Mutations in a minibinder against a DUF1367 family protein

The target was a DUF1367 family protein with this sequence: MELFCTNTARGLVPNYDSDFEEKKKLKIGEVYKVKVTKARNYHFHRKYFALINCAWEYQNQGVTDHFKNNVDLFRKTVEMSAGHCDTIYSIPRNEWIETPKSISFEKMDEIEFQTLYEKVKDVLFSVFLKKISEEEFMRNLVNF

The starting minibinder had this sequence: MKKLTKKERRKAKRRLRRVMRRLRRKLGSSPKGRRIMAAYRILAIVAFAYGDPEALLEWLERN

Every structure and binding outcome described here was computed, and none was measured in an experiment.

The first variant changed R to Y at position 62, in the binder's third helix, where the arginine formed a salt bridge with the target's D122. The change seemed to hurt predicted binding, and the starting design stayed in place. The variant could not be placed reliably on the target, but a likely cause was that tyrosine had no positive charge to offer the aspartate.

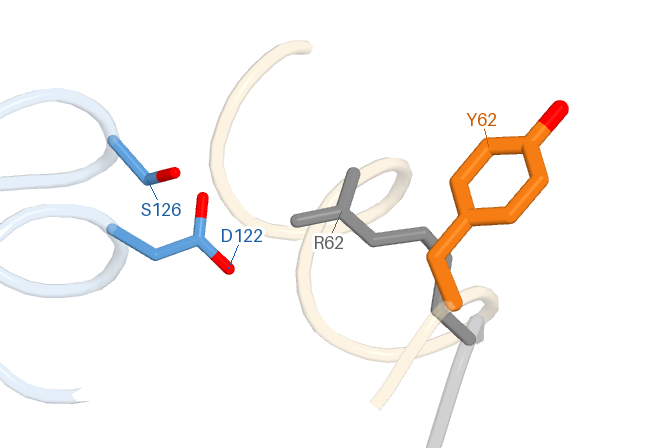
R to Y at position 62, laid onto the earlier design's pose, with the old side chain gray, the new one orange and target residues D122 and S126 blue. Throughout, dashed lines are the polar contacts of just the one model drawn; the discussion ignores those that don't recur across predictions.

The next variant combined R to Q at position 35 with I to T at position 45, both in the binder's second helix. R35 lay against the target's M80 and hydrogen bonded to the backbone of its C85, while I45 touched its H66. With these swapped in, the design ended up a far stronger predicted binder and became the best design so far. Q35 rested on the target's M80 and C85, and T45 still met H66. Smaller, neutral polar side chains may have suited these sites, though neither mutation could be credited alone.

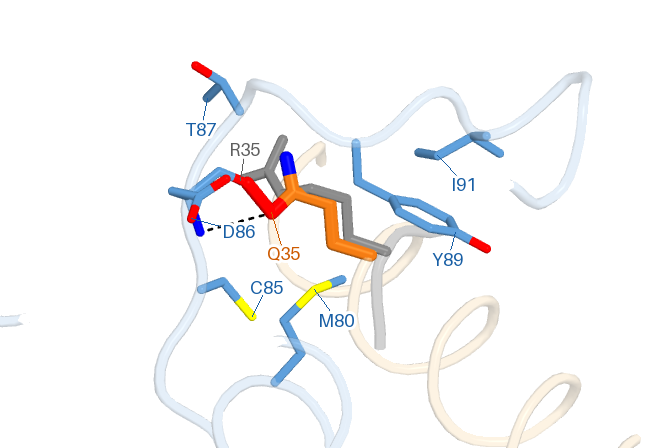
R to Q at position 35, with target residues M80, C85, D86, T87, Y89 and I91.

On that background came R to V at position 34, a second-helix residue with no lasting target contact. The prediction made binding weaker, so R34 stayed. Valine did not engage the target either, and the binder's I36 lost its contact with the target's C85. Valine's poor fit to helices may have disturbed this stretch.

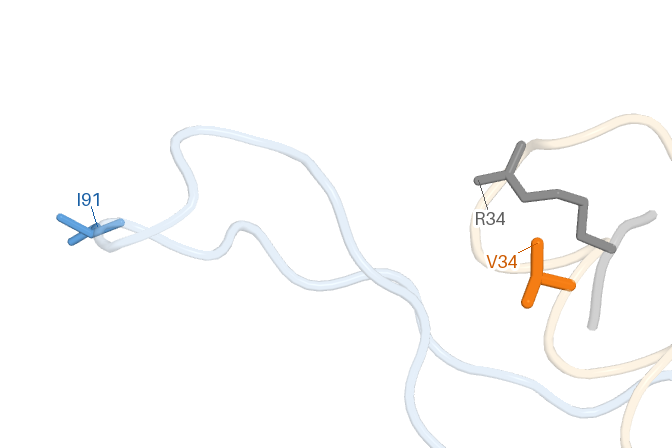
R to V at position 34, with target residue I91.

D to K at position 52 altered a binder loop residue that leaned on the target's K130. The model returned severely impaired binding, and the mutation was dropped. No dependable bound structure emerged, but putting a positive charge beside a target lysine plausibly turned attraction into repulsion.

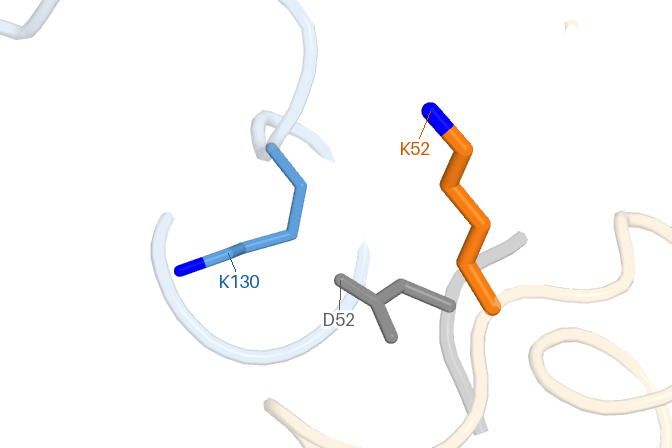
D to K at position 52, overlaid on the earlier design's pose, with target residue K130.

Another variant paired Q to R at position 35 with I to R at position 36. Both old residues touched the target's C85, and Q35 also touched its M80. The computed result read as a probable large loss in affinity, and neither mutation was kept. The new contacts were uncertain. Adjacent long, charged side chains may have been a poor match for this largely nonpolar patch.

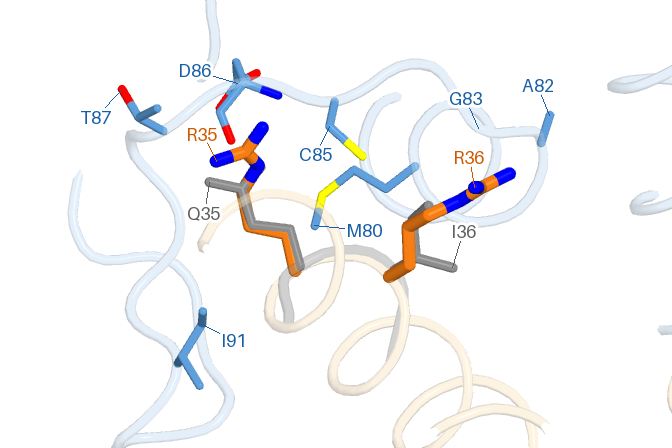
Q to R at position 35 and I to R at position 36, laid onto the earlier design's pose, with target residues including M80, G83 and C85.

A to G at position 39 changed a second-helix residue whose methyl group sat against the target's M80 and S81. This appeared to weaken modelled binding, so alanine remained. Glycine made a backbone hydrogen bond to S81, but the packing was gone, as was the contact between the binder's K32 and the target's C85. The methyl group probably both filled space and steadied the helix.

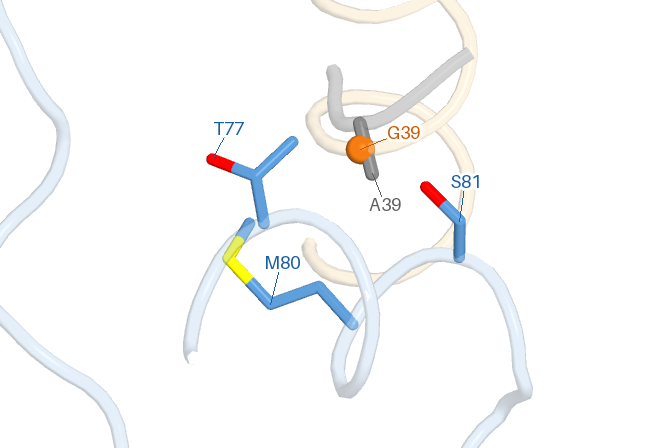
A to G at position 39, with target residues T77, M80 and S81.

A to T at position 39 then came with T to L at position 45. The alanine had touched the target's M80 and S81, and the threonine its H66. Swapping in this pair left a far weaker predicted binder, which was set aside. Its placement was too uncertain to yield contacts. A branched side chain may have crowded position 39, although the leucine could also have been responsible.

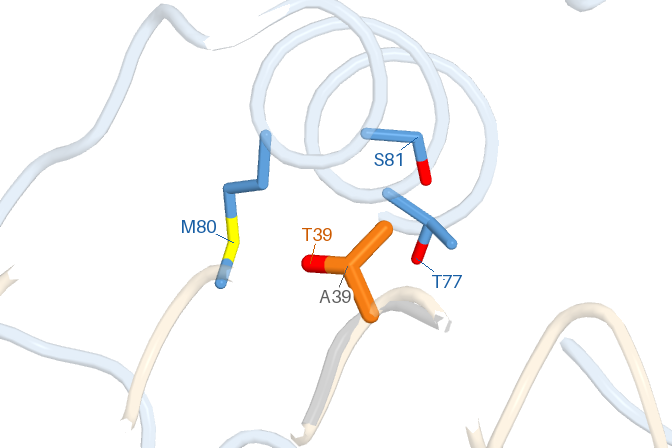
A to T at position 39, overlaid on the earlier design's pose, with target residues T77, M80 and S81.

The next pair was R to L at position 34 and L to Y at position 56. R34 had no regular partner on the target, and L56, in the third helix, only grazed the target's S126 and V127. On this prediction, binding was much weaker, and both were discarded. No trustworthy complex was obtained. Tyrosine may have been too bulky, or losing R34 may again have mattered, but the sparse earlier contacts did not settle it.

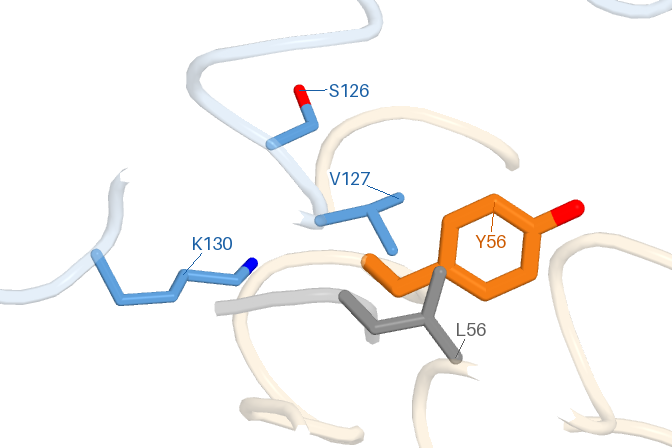
L to Y at position 56, with target residues S126, V127 and K130.

N to Q at position 63 lengthened the binder's C-terminal side chain, which had made no consistent target contact. The model gave improved binding, and this became the best design so far, carrying Q35, T45 and Q63. The glutamine just brushed the target's D122. Its extra reach may have helped, though so faint a contact was a thin explanation.

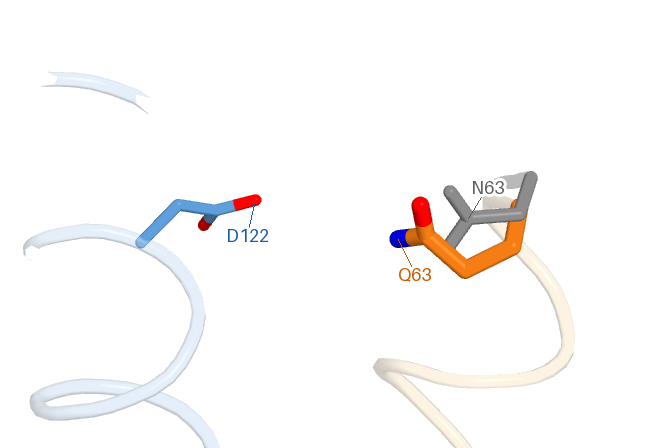
N to Q at position 63, with target residue D122.

K to A at position 11 fell in the binder's first helix, where the lysine had no stable contact with the target. The mutation seemed to harm predicted binding, so K11 was retained. Alanine made no such contact either, and the interface did not explain the result.

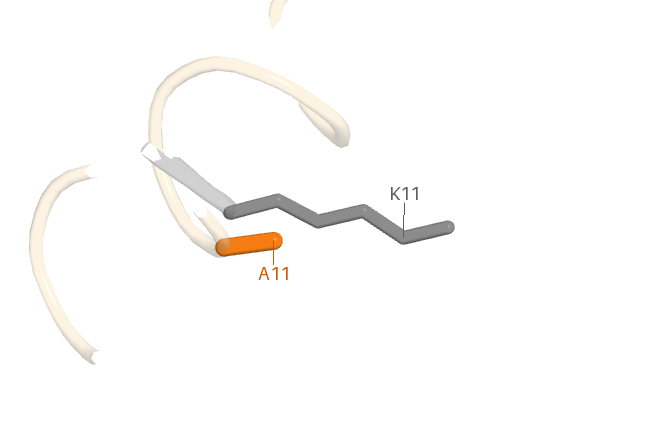
K to A at position 11, with no target residue near enough to be drawn.

Q to K at position 35 was combined with I to D at position 42. Q35 lay on the target's M80 and C85, and I42, in the second helix, on its F67 and T77. With both swapped in, modelled binding ended up far weaker, and neither was carried forward. K35 touched the target's M80 and E98 but not C85. D42 kept T77 and hydrogen bonded to the target's H66, but lost F67. A new hydrogen bond probably could not repay placing a charge at a hydrophobic site, though the lysine may have shared the blame.

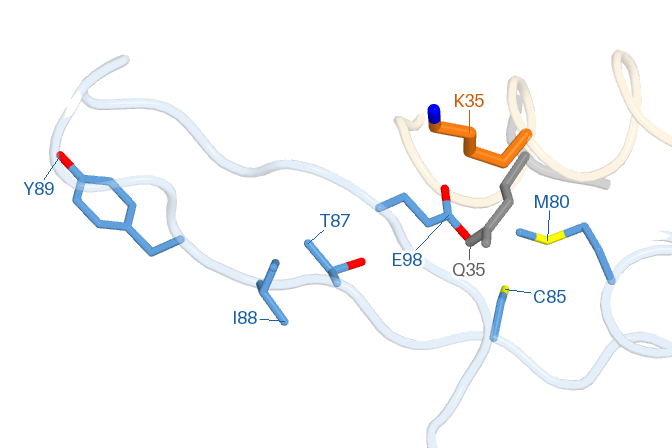
Q to K at position 35, with target residues M80, C85, T87, I88, Y89 and E98.

Q to E at position 35 came with R to N at position 62. Q35 touched the target's M80 and C85, while R62 held a salt bridge to its D122 and a hydrogen bond to its S126. As predicted, the pair made binding much weaker, leaving the best design so far unchanged. E35 kept both neighbours, whereas N62 no longer held on to the target. Losing the arginine's polar bonds was the more visible cause, but the new charge at position 35 could have contributed.

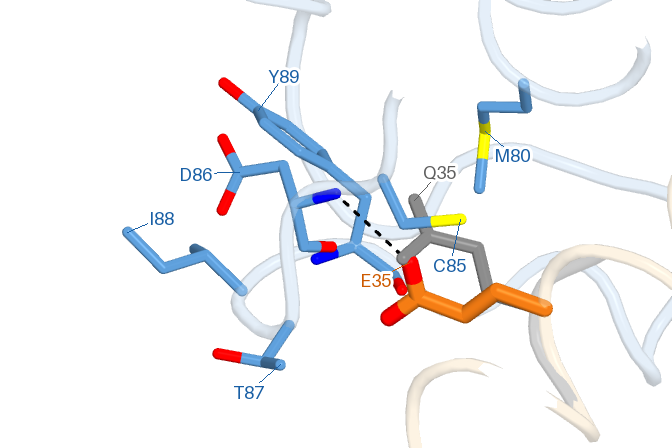
Q to E at position 35, with target residues M80, C85, D86, T87, I88 and Y89.

V to N at position 46 replaced a second-helix side chain nestled among the target's V63, H66 and F67. The model's output was greatly impaired binding, so valine stayed. The variant had no reliable bound position. Asparagine, though similar in size, would presumably have had to shed water from its amide in mostly nonpolar surroundings.

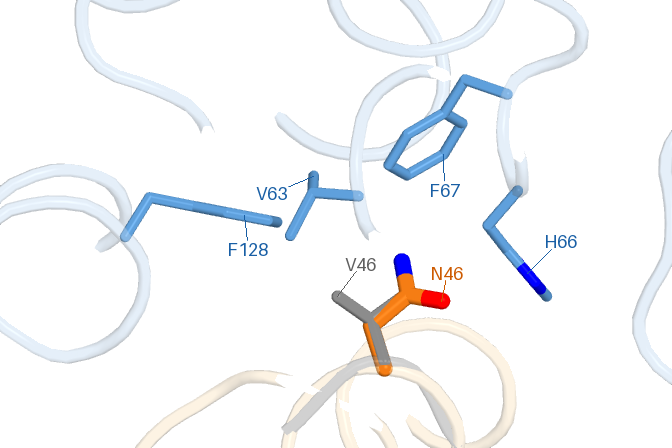
V to N at position 46, laid onto the earlier design's pose, with target residues V63, H66, F67 and F128.

A to M at position 39 returned to the alanine beside the target's M80 and S81. The likely reading of the prediction was a steep fall in affinity, and the mutation was not kept. The contacts could not be established, but methionine was probably too large. Together with the glycine and threonine variants, this suggested room for about a methyl group.

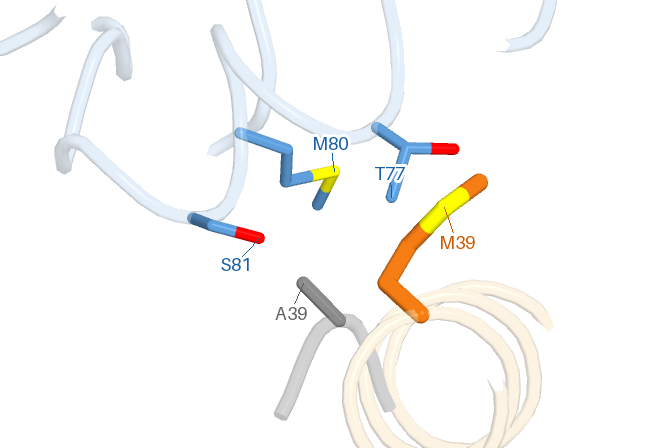
A to M at position 39, with target residues T77, M80 and S81.

Q to D at position 35 changed only the glutamine resting on the target's M80 and C85. It seemed to reduce computed affinity, and Q35 remained. Aspartate kept M80 but lost C85. It may have been too short to span both, and its charge may have added a cost.

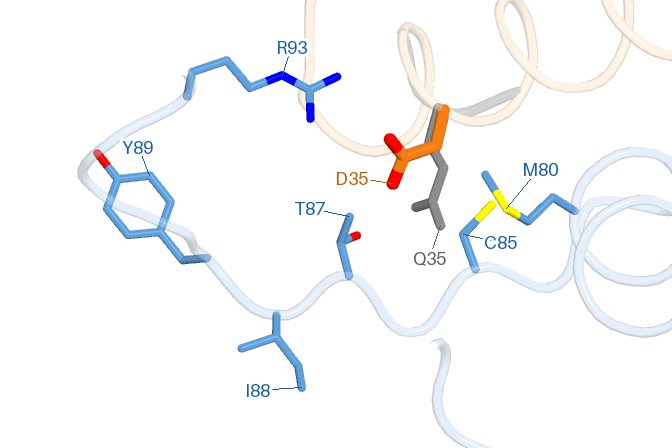
Q to D at position 35, with target residues M80, C85, T87, I88, Y89 and R93.

Q to R at position 35 was next joined by W to F at position 59. Q35 met the target's M80 and C85, while W59, in the third helix, covered its S81, V123 and S126 and hydrogen bonded to its D122. These swaps produced a weaker predicted binder and were dropped. R35 kept both contacts and added the target's E98. F59 touched D122, V123 and S126 but lost S81 and the hydrogen bond. A smaller ring without tryptophan's NH could explain the decline, though its effect was not separated from the arginine's.

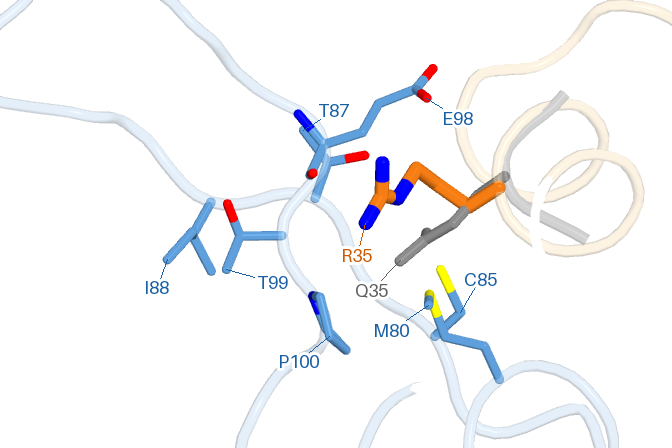
Q to R at position 35, with target residues including M80, C85 and E98.

Q to V at position 35 accompanied R to L at position 41. The glutamine lay against the target's M80 and C85, and R41, also in the second helix, had no persistent target contact. On this calculation, the pair made binding far weaker, and neither was retained. No credible binding arrangement was found, so the cause remained unclear. Exchanging polar helix residues for nonpolar ones may have unsettled the binder itself.

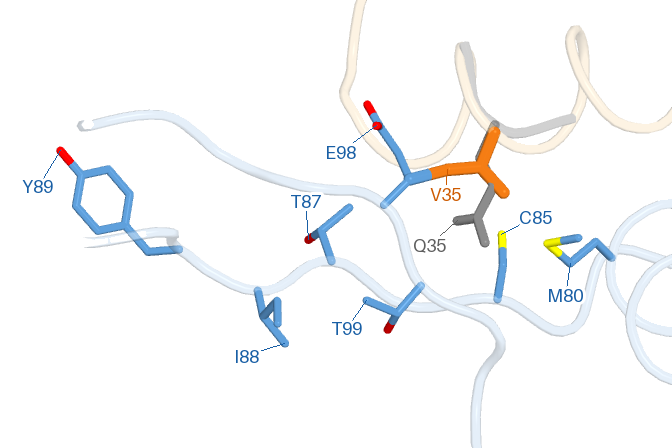
Q to V at position 35, with target residues including M80, C85, T87 and Y89.

I to L at position 36 was paired with L to S at position 43. I36 touched the target's C85, and L43, further along the second helix, sat against its S81, V127 and F128. The model reported much poorer binding, so both old residues stayed. Although the bound structure was uncertain, small, polar serine probably left a hydrophobic surface uncovered. The altered shape at position 36 may also have mattered.

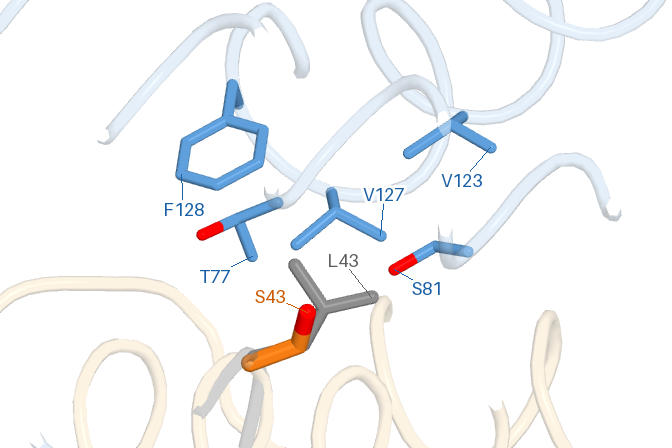
L to S at position 43, overlaid on the earlier design's pose, with target residues T77, S81, V123, V127 and F128.

A to I at position 47 enlarged a second-helix residue that had no sustained target contact. The prediction read as a probable gain in affinity over the best design so far, and the mutation was kept. I47 reached the target's V127 and F128, while the binder's L43 gave up the target's S81 and V127 and picked up its T77. Isoleucine likely filled hydrophobic space that alanine had left empty.

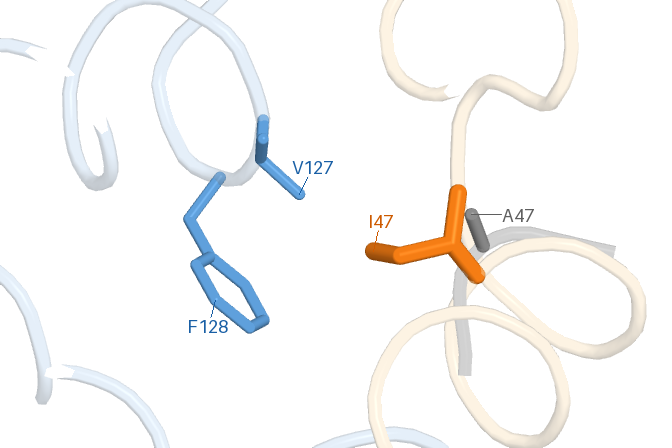
A to I at position 47, with target residues V127 and F128.

The best design overall carried R to Q at position 35, I to T at position 45, A to I at position 47 and N to Q at position 63. It was predicted to bind far better than the start, with a confidently modelled interface. Its sequence was: MKKLTKKERRKAKRRLRRVMRRLRRKLGSSPKGRQIMAAYRILATVIFAYGDPEALLEWLERQ

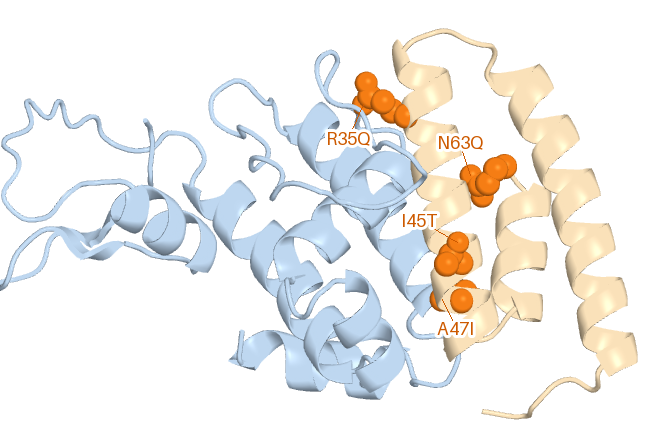
The whole final complex, with the target pale blue, the binder pale orange and the side chains that differ from the start as orange spheres.

Against this target, the predictions favored a hydrophobic face on the binder's second helix. I42 lay against the target's F67, T77, I91, N94 and W96, L43 against its T77 and F128, V46 against its V63, H66 and F67, and I47 against its V127 and F128. Size had to match the site: position 47 did better with isoleucine, whereas position 39 did best with alanine. Beside the target's M80 and C85, the favored binder residues were neutral glutamine at 35 and isoleucine at 36. Threonine at 45, against the target's H66, was only ever introduced together with Q35.

Toward the binder's C-terminus, the predictions favored tryptophan at 59 for packing and a hydrogen bond to the target's D122, arginine at 62 for a salt bridge to the same aspartate, and glutamine at 63. They disfavored variants with polar or charged residues at binder positions 42, 43 or 46, a positive charge at 52, or no arginine at 62, although the evidence for 36, 42, 43 and 59 came only from paired mutations. They also favored keeping the binder's K11 and R34, so lacking a target contact did not make a residue free to change.